# Substitutions in an antibody Fv modelled against S-(hydroxymethyl)glutathione dehydrogenase

The target was S-(hydroxymethyl)glutathione dehydrogenase from Enterobacterales.

Target sequence, possibly a single domain: MHISFNLFLFKKAIEEELNIVEWNPNTEQLGEMRNEILKLNGDEDISEVEKIVFSIYKKPIKQMIFNGLDTSRASSLLAKINALPNKK

Starting Fv: VH: QVQLQQSGPRLVRPSQTLSLTCAISGDSITDTSYLWSWIRQSPSRGLEWLGRTYYFQRWNNDYAVSVKSRITVNPDTSRNQFTLQLNSVTPEDTALYYCARFNVLYDEEYFDYWGQGTLVTVSS VL: QSALTQPASVSGSPGQSITISCTGTSSDDDYEMLVSWYQQHPDKAPKVLLYDNSKRASGVSSRFSGSKSGNTASLTISGLQAEDQADYHCSSRADRTTQVFGGGTKLTVL

The two are predicted to dock like this:
Amino acid sequence: MHISFNLFLFKKAIEEELNIVEWNPNTEQLGEMRNEILKLNGDEDISEVEKIVFSIYKKPIKQMIFNGLDTSRASSLLAKINALPNKK
Amino acid sequence: QVQLQQSGPRLVRPSQTLSLTCAISGDSITDTSYLWSWIRQSPSRGLEWLGRTYYFQRWNNDYAVSVKSRITVNPDTSRNQFTLQLNSVTPEDTALYYCARFNVLYDEEYFDYWGQGTLVTVSS
Amino acid sequence: QSALTQPASVSGSPGQSITISCTGTSSDDDYEMLVSWYQQHPDKAPKVLLYDNSKRASGVSSRFSGSKSGNTASLTISGLQAEDQADYHCSSRADRTTQVFGGGTKLTVL
Repeated sequence: MHISFNLFLFKKAIEEELNIVEWNPNTEQLGEMRNEILKLNGDEDISEVEKIVFSIYKKPIKQMIFNGLDTSRASSLLAKINALPNKK
Repeated sequence: QVQLQQSGPRLVRPSQTLSLTCAISGDSITDTSYLWSWIRQSPSRGLEWLGRTYYFQRWNNDYAVSVKSRITVNPDTSRNQFTLQLNSVTPEDTALYYCARFNVLYDEEYFDYWGQGTLVTVSS
Repeated sequence: QSALTQPASVSGSPGQSITISCTGTSSDDDYEMLVSWYQQHPDKAPKVLLYDNSKRASGVSSRFSGSKSGNTASLTISGLQAEDQADYHCSSRADRTTQVFGGGTKLTVL
């Protein structure tokens, strides 16, 4: 699978924000996830990001859960996406 | 205008560490659009990609399998430069060494600027 | 890690067209090899000609064109000129995070 460097960095950002340990999304899935996540306002709970990711990937995702509480907001991920080197 | 200017010793003895520096002008080493790379060239191996450093959230490195145990590429943001260290060199490390900027802006992937090259000889 | 194979040398006469191949080892239908091409004159650093298999870098003559079929990319130089005599290198991703170059092709213009 040949993923552009922009999408590779996006994949890493998702893995960090959602604590994903193992998955193998393709380029089309990653592009769709990025496009749907960019529609968020930023004040959503991180669970909204998870819903988008899971609905597109459609396979089990192995996650590592720390501390038992995750109050992260979509804004953290959106900031990482907006830092990617894909500006028009 | 972007320029990559190389410096470092041209003769290194076997078992020592090869160290080269690439100074960047006309761009910032922290620009997330670019990956800062080392490549070498020899008659027997042609162009050989060695590794890179780049900034995204934190500093990252990727290294070719063939040299991964011996290579380090370090950024120096205060001097806007990056270095190559290759440990435990042998005569097979004799080559013309280049630094190069790898573009990833707009999903366009290629080496767009190269240093002038430094011929490093490993010999006793 | 993926390897790229190029012919060691090719030759042509002024005005002719020549093609240099660059063959990878992957044939996965879901994988697309994206190749960039570089020209290198003696004692000079390489200079990019093409990227994404077929797109010309800024300032590169339309005599240089590229294509890909399966895991083989091709660089074609039409209207061959003496100044085209140089080494030509292809490059592509090896793994997710690494790059590789082909062995290089020496073009002689006779």

All structures and binding outcomes described here were predicted, with no experimental measurements behind them.

## Heavy-chain CDR-H2 and CDR-H3

The first trial introduced heavy-chain F56L (each chain numbered sequentially). The CDR-H2 phenylalanine had rested against target L9, A83 and L84. This variant was predicted to bind far worse than the start, which remained the working design. No reliable pose emerged, although leucine may have been too small to cover this hydrophobic patch.

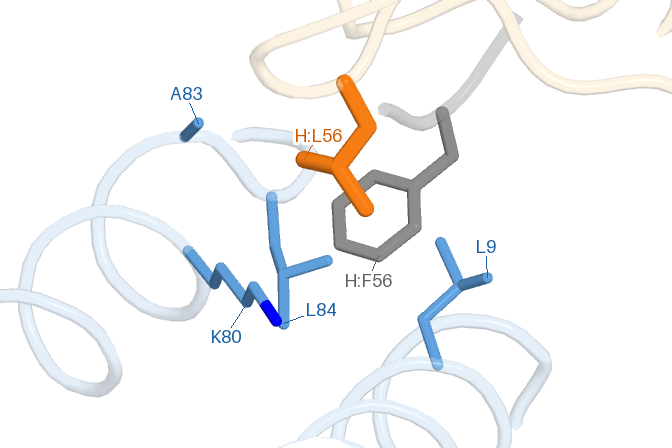
Heavy-chain F56L, with the old side chain in gray, the new one in orange and target L9, K80, A83 and L84 in blue. In every panel, a dashed line is a polar contact in that particular model; some don't hold up in repeat predictions, and the text doesn't count them.

Trial 2 introduced heavy-chain Y106D in CDR-H3. The tyrosine had lain against target K87 and K88 and hydrogen-bonded to the K87 backbone. The predicted interface was better than that of the working design, and the substitution was kept. Aspartate preserved that bond, touched target N86 and K87, and formed a backbone-to-backbone hydrogen bond with target P85. A short acidic residue probably suited this lysine-bearing loop.

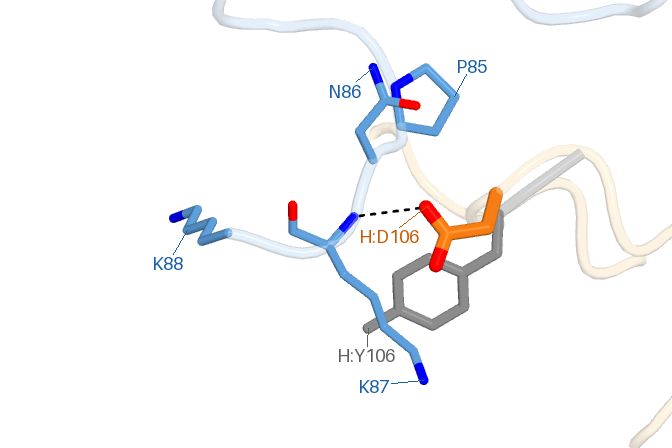
Heavy-chain Y106D with target P85, N86, K87 and K88.

## Light-chain CDR-L3 and heavy-chain CDR-H2

Trial 3 introduced light-chain T97Y in CDR-L3, where threonine had contacted F8 on a target helix. Relative to the working design, the substitution made the modelled interaction far weaker, and it was dropped. The complex could not be placed with confidence, so no contacts were available to explain the loss.

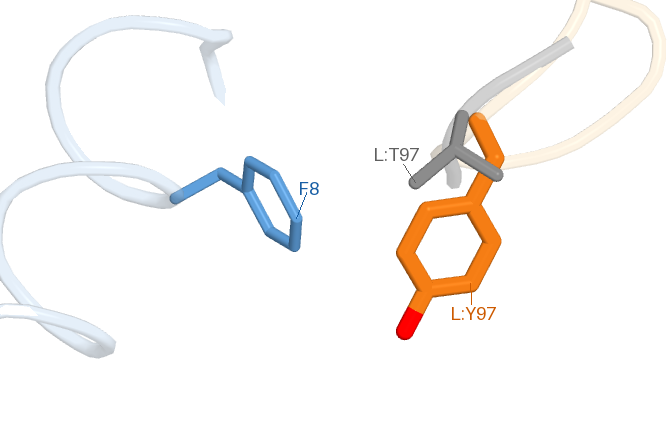
Light-chain T97Y with target F8.

Trial 4 introduced light-chain R96D, replacing an arginine that had sat near the similarly charged target K11. According to the model, this probably raised affinity, and it was carried forward. Aspartate touched target H2 and F8 and hydrogen-bonded to the backbone of target I3. Relief of charge repulsion was a likely contributor.

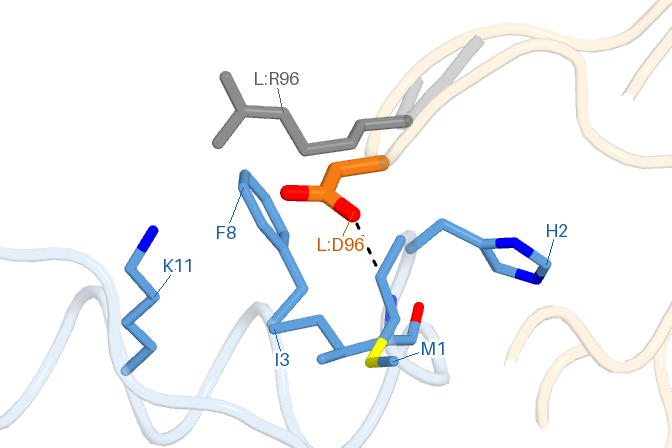
Light-chain R96D with target H2, I3, F8 and K11.

Trial 5 combined heavy-chain Q57D with light-chain D96W. The CDR-H2 glutamine had leaned on target K80, while the aspartate had contacted target H2, I3 and F8. In this variant, the predicted interaction was more favoured, and both substitutions were kept. Heavy-chain D57 formed a salt bridge with target K80, despite lying near the acidic target E16. Light-chain W96 spread across target I3, L7, F8, K11 and L30. Either charge pairing or hydrophobic burial could have helped, and this trial alone did not separate them.

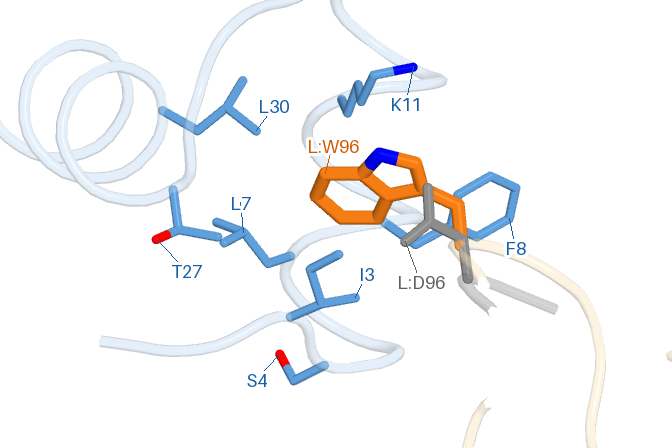
Light-chain D96W with target I3, L7, F8, K11 and L30.

Trial 6 introduced light-chain W96D, removing the tryptophan from that largely hydrophobic patch. The variant was predicted to bind about as well as the working design, which retained tryptophan. Aspartate touched only target F8, so the ring's broad contact appeared dispensable. Because this variant differed from the trial 4 design only by heavy-chain Q57D, that substitution probably supplied much of the preceding gain.

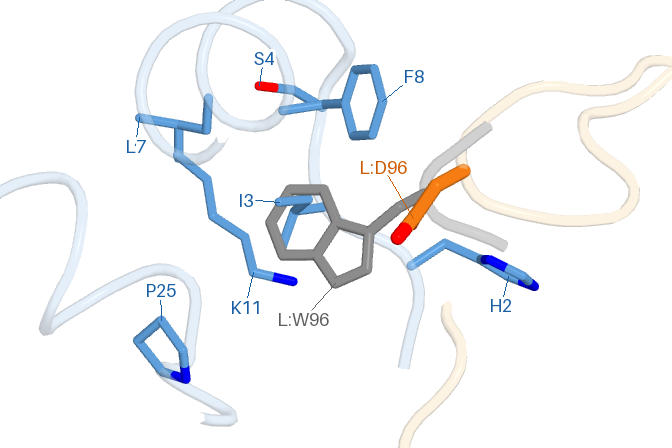
Light-chain W96D with target I3, L7, F8 and K11.

## Heavy-chain CDR-H1 and CDR-H3 with the light-chain loops

Trial 7 introduced heavy-chain L35F in CDR-H1, where leucine had rested on target F5. The computed interface was far worse than that of the working design, and leucine stayed. Phenylalanine still met target F5, but heavy-chain Y54 lost its contact with that residue and heavy-chain F102 gained one. The larger ring may have disturbed a closely fitted pocket.

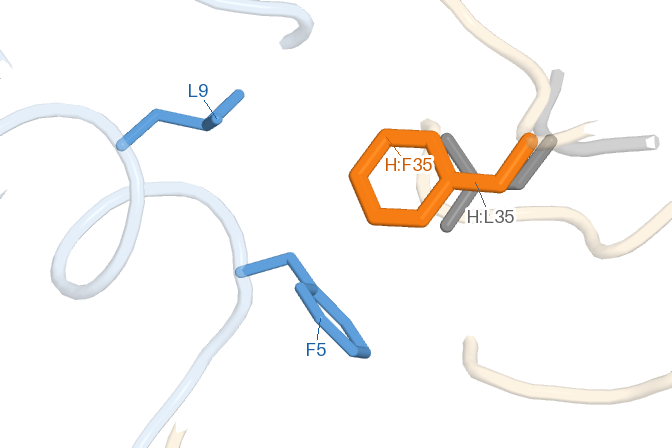
Heavy-chain L35F with target F5 and L9.

Trial 8 paired heavy-chain L105I with light-chain W96D. The CDR-H3 leucine had lain along target P85, N86 and K87, and the tryptophan had covered the patch around target F8. Relative to the working design, the pair weakened the predicted interaction and was dropped. Isoleucine only grazed the target loop, while aspartate contacted target F8 and the I3 backbone. Hydrogen bonds from heavy-chain D107 to target N6 and from heavy-chain E109 to the target F5 backbone were lost. Since light-chain W96D alone had been neutral, isoleucine was the likelier cause, perhaps because branching near the backbone shifted CDR-H3.

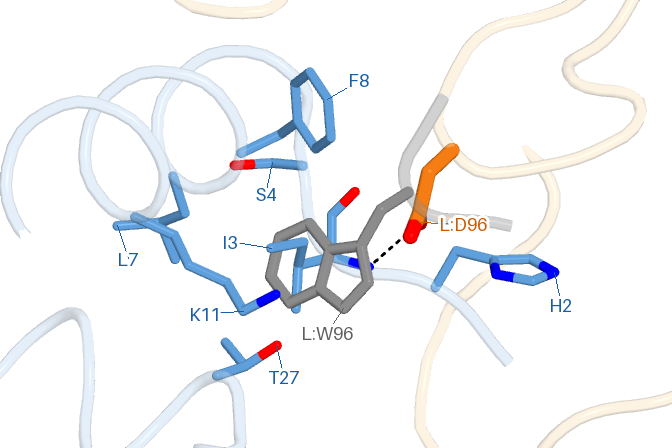
Light-chain W96D with target H2, I3, L7, F8 and K11.

Trial 9 introduced light-chain D30Q in CDR-L1. The aspartate had touched target N26 and T27, with hydrogen bonds to T27 and the I3 backbone. According to the model, affinity was probably unchanged, and aspartate stayed. Glutamine kept only the contact with target N26, suggesting that those hydrogen bonds contributed little net stability.

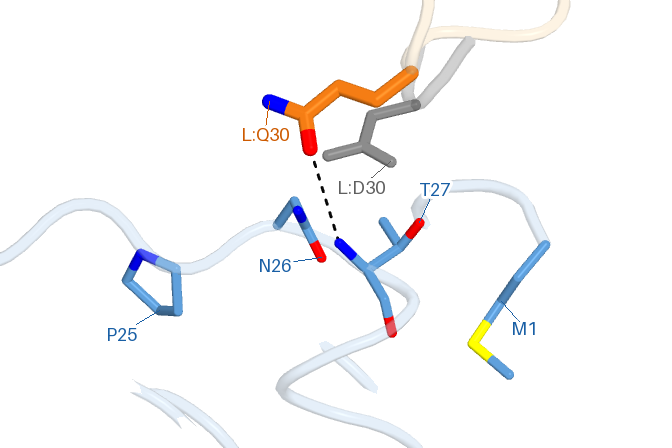
Light-chain D30Q with target M1, P25, N26 and T27.

Trial 10 combined heavy-chain L35M with light-chain D30N, replacing the leucine beside target F5 and the aspartate beside target I3, N26 and T27. In this variant, the modelled interaction was less favoured, and neither substitution was kept. Methionine still reached target F5, whereas asparagine made only glancing contacts. The tolerance of glutamine at light-chain position 30 hinted that methionine fitted poorly, but neither substitution was tested alone.

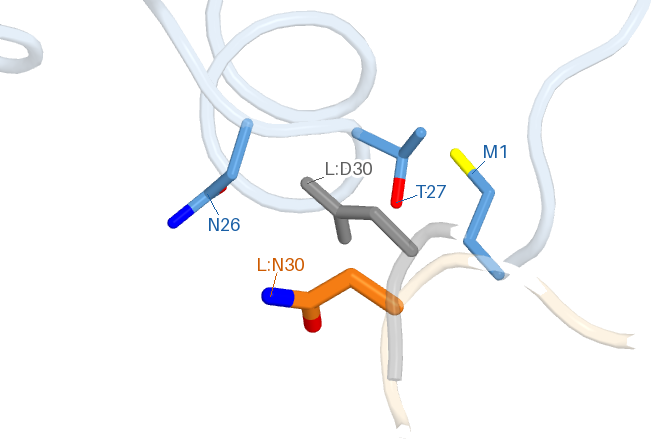
Light-chain D30N with target M1, N26 and T27.

Trial 11 paired heavy-chain V104I with light-chain D30Y. The CDR-H3 valine had touched target F5, and the aspartate had engaged target I3, N26 and T27. This variant was predicted to bind better and became the working design. Isoleucine contacted both target F5 and P85 and made a backbone hydrogen bond to target N6, while tyrosine rested on target N26. Heavy-chain Y54 also reached target L9. Fuller packing around target F5 was a plausible explanation, although the gain could not be assigned to either substitution.

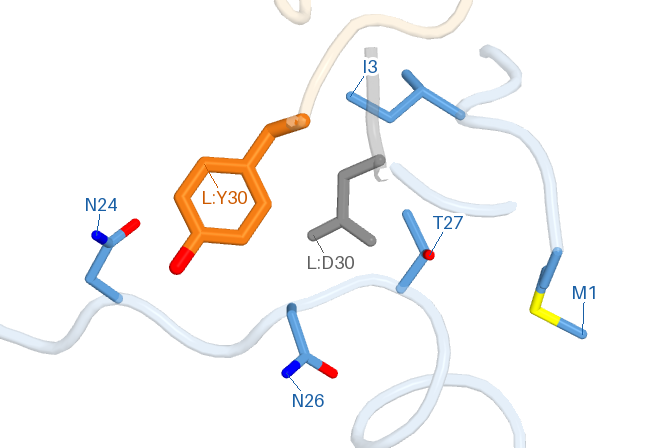
Light-chain D30Y with target I3, N24, N26 and T27.

## Contacts around target F5 and F8

Trial 12 introduced light-chain W96S, where tryptophan had covered target I3, L7, F8, K11 and L30. The predicted interface was worse than that of the working design, and tryptophan stayed. Serine touched only target F8, and light-chain R93 lost its packing against target I3 and S4. Smaller size alone was an incomplete explanation, since aspartate had been tolerated in an earlier background. Serine may have offered neither tryptophan's surface nor a charge complementary to target K11.

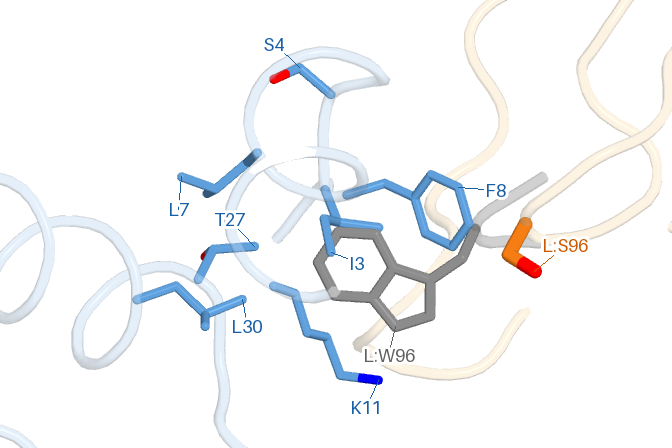
Light-chain W96S with target I3, S4, L7, F8, K11 and L30.

Trial 13 combined heavy-chain Y54R and D107Y. The CDR-H2 tyrosine had lain against target F5 and L9, and the CDR-H3 aspartate had hydrogen-bonded to target S4 and N6. Relative to the working design, the pair made the computed interaction far weaker and was dropped. No dependable pose was obtained. A charge in a hydrophobic site, a bulky ring in a polar one, or both might have been responsible.

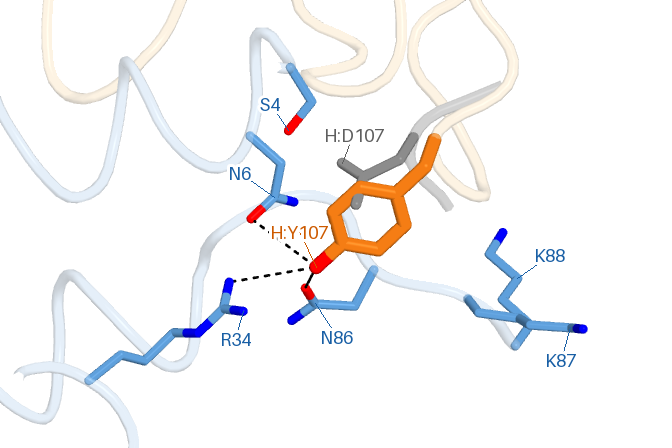
Heavy-chain D107Y with target S4, N6, R34 and N86 to K88.

Trial 14 introduced light-chain T97F at the threonine touching target F8. According to the model, this probably left affinity unaltered, and threonine was retained. Phenylalanine kept the contact with target F8, so a ring could be accommodated. The earlier result with tyrosine might have reflected its hydroxyl group or the different surrounding sequence, which then included light-chain R96.

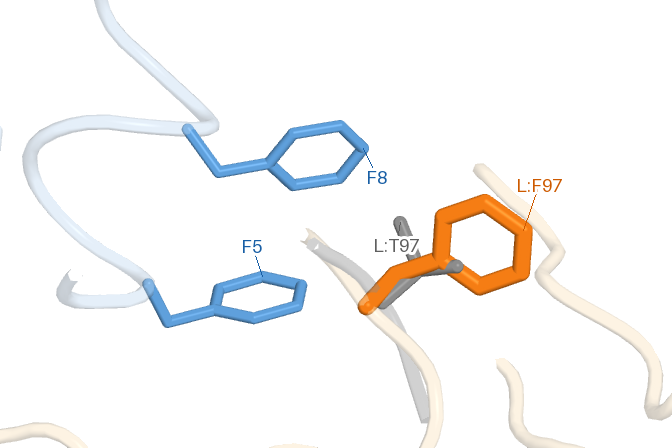
Light-chain T97F with target F5 and F8.

Trial 15 paired heavy-chain L35D with light-chain R93Y. The leucine had contacted target F5, and the CDR-L3 arginine had contacted target I3 and S4. In this variant, the predicted interaction was less favoured, and both substitutions were dropped. Aspartate scarcely reached target F5, whereas tyrosine kept the arginine's contacts and added a hydrogen bond to the F5 backbone. Exchanging hydrophobic packing for a charge was a plausible cost, but the two effects were not separated.

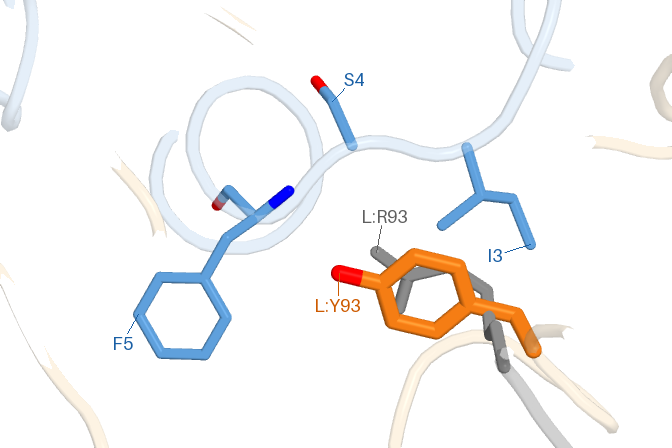
Light-chain R93Y with target I3, S4 and F5.

## Contacts with target H2 and P85

Trial 16 introduced light-chain L34Y in CDR-L1, where leucine had rested on target H2. The variant was predicted to bind about equally well, and leucine stayed. Tyrosine made the same contact, suggesting that its ring and hydroxyl added little beside this target loop.

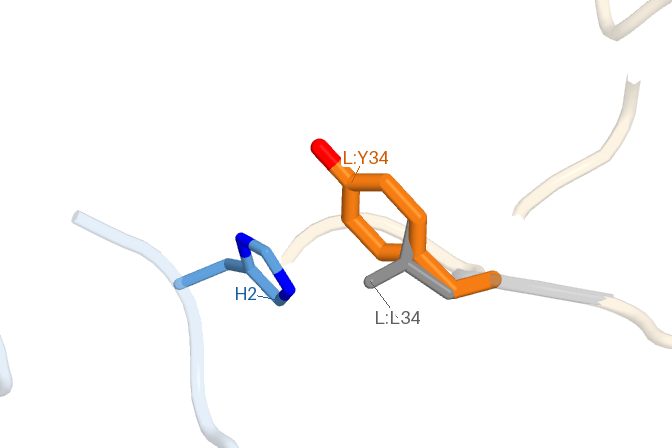
Light-chain L34Y with target H2.

Trial 17 introduced heavy-chain L105A, replacing a leucine that by then contacted only target P85. The computed interface was about equal to that of the working design, which was retained. Alanine only brushed target P85, so the leucine's packing appeared to matter little. This supported the inference that isoleucine's shape, more than lost contact, had been the difficulty in trial 8.

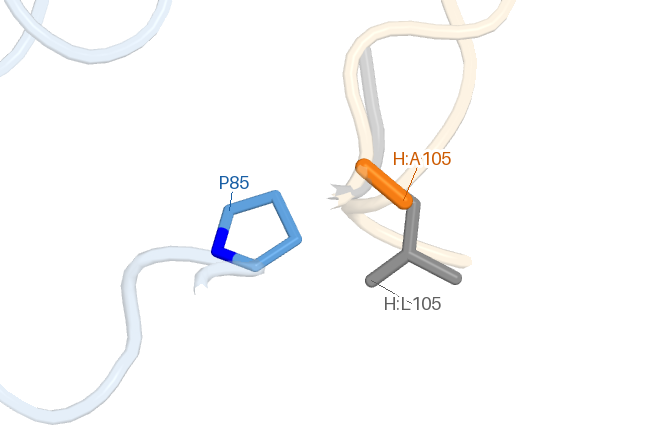
Heavy-chain L105A with target P85.

## The whole interface

The best design overall came from trial 11. It differed from the start by heavy-chain Q57D, V104I and Y106D and light-chain D30Y and R96W. It was predicted to bind far better than the start, and its interface was modelled with confidence.

Final Fv: VH: QVQLQQSGPRLVRPSQTLSLTCAISGDSITDTSYLWSWIRQSPSRGLEWLGRTYYFDRWNNDYAVSVKSRITVNPDTSRNQFTLQLNSVTPEDTALYYCARFNILDDEEYFDYWGQGTLVTVSS VL: QSALTQPASVSGSPGQSITISCTGTSSDDYYEMLVSWYQQHPDKAPKVLLYDNSKRASGVSSRFSGSKSGNTASLTISGLQAEDQADYHCSSRADWTTQVFGGGTKLTVL

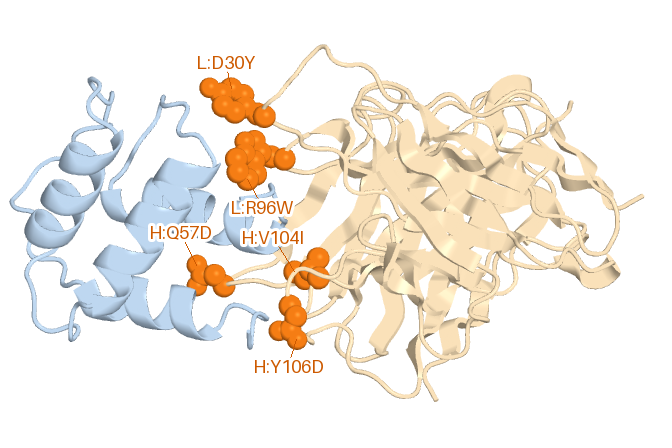
The final complex, with the target in pale blue, the binder in pale orange and side chains that differ from the start as orange spheres.

The predictions favoured a closely fitted hydrophobic surround for target F5, including heavy-chain L35, Y54 and I104, and an aromatic heavy-chain F56 against target L9 and L84. Around this core they favoured acidic residues near target lysines, with heavy-chain D57 at K80 and heavy-chain D106 beside K87 and K88. The best design also retained a salt bridge from heavy-chain R58 to target E16 and hydrogen bonds from heavy-chain D107 and E109 to target residues 4 to 6, although none was tested alone. At light-chain position 96, facing target F8 and K11, tryptophan or aspartate was preferred.

The models tolerated glutamine or tyrosine at light-chain position 30, light-chain Y34 and F97, and heavy-chain A105. They disfavoured arginine or serine at light-chain position 96 and, in the background tested, tyrosine at light-chain position 97. In the heavy chain, they argued against leucine at 56, probably isoleucine at 105, the Y54R and D107Y pair, and every tested variant that replaced L35.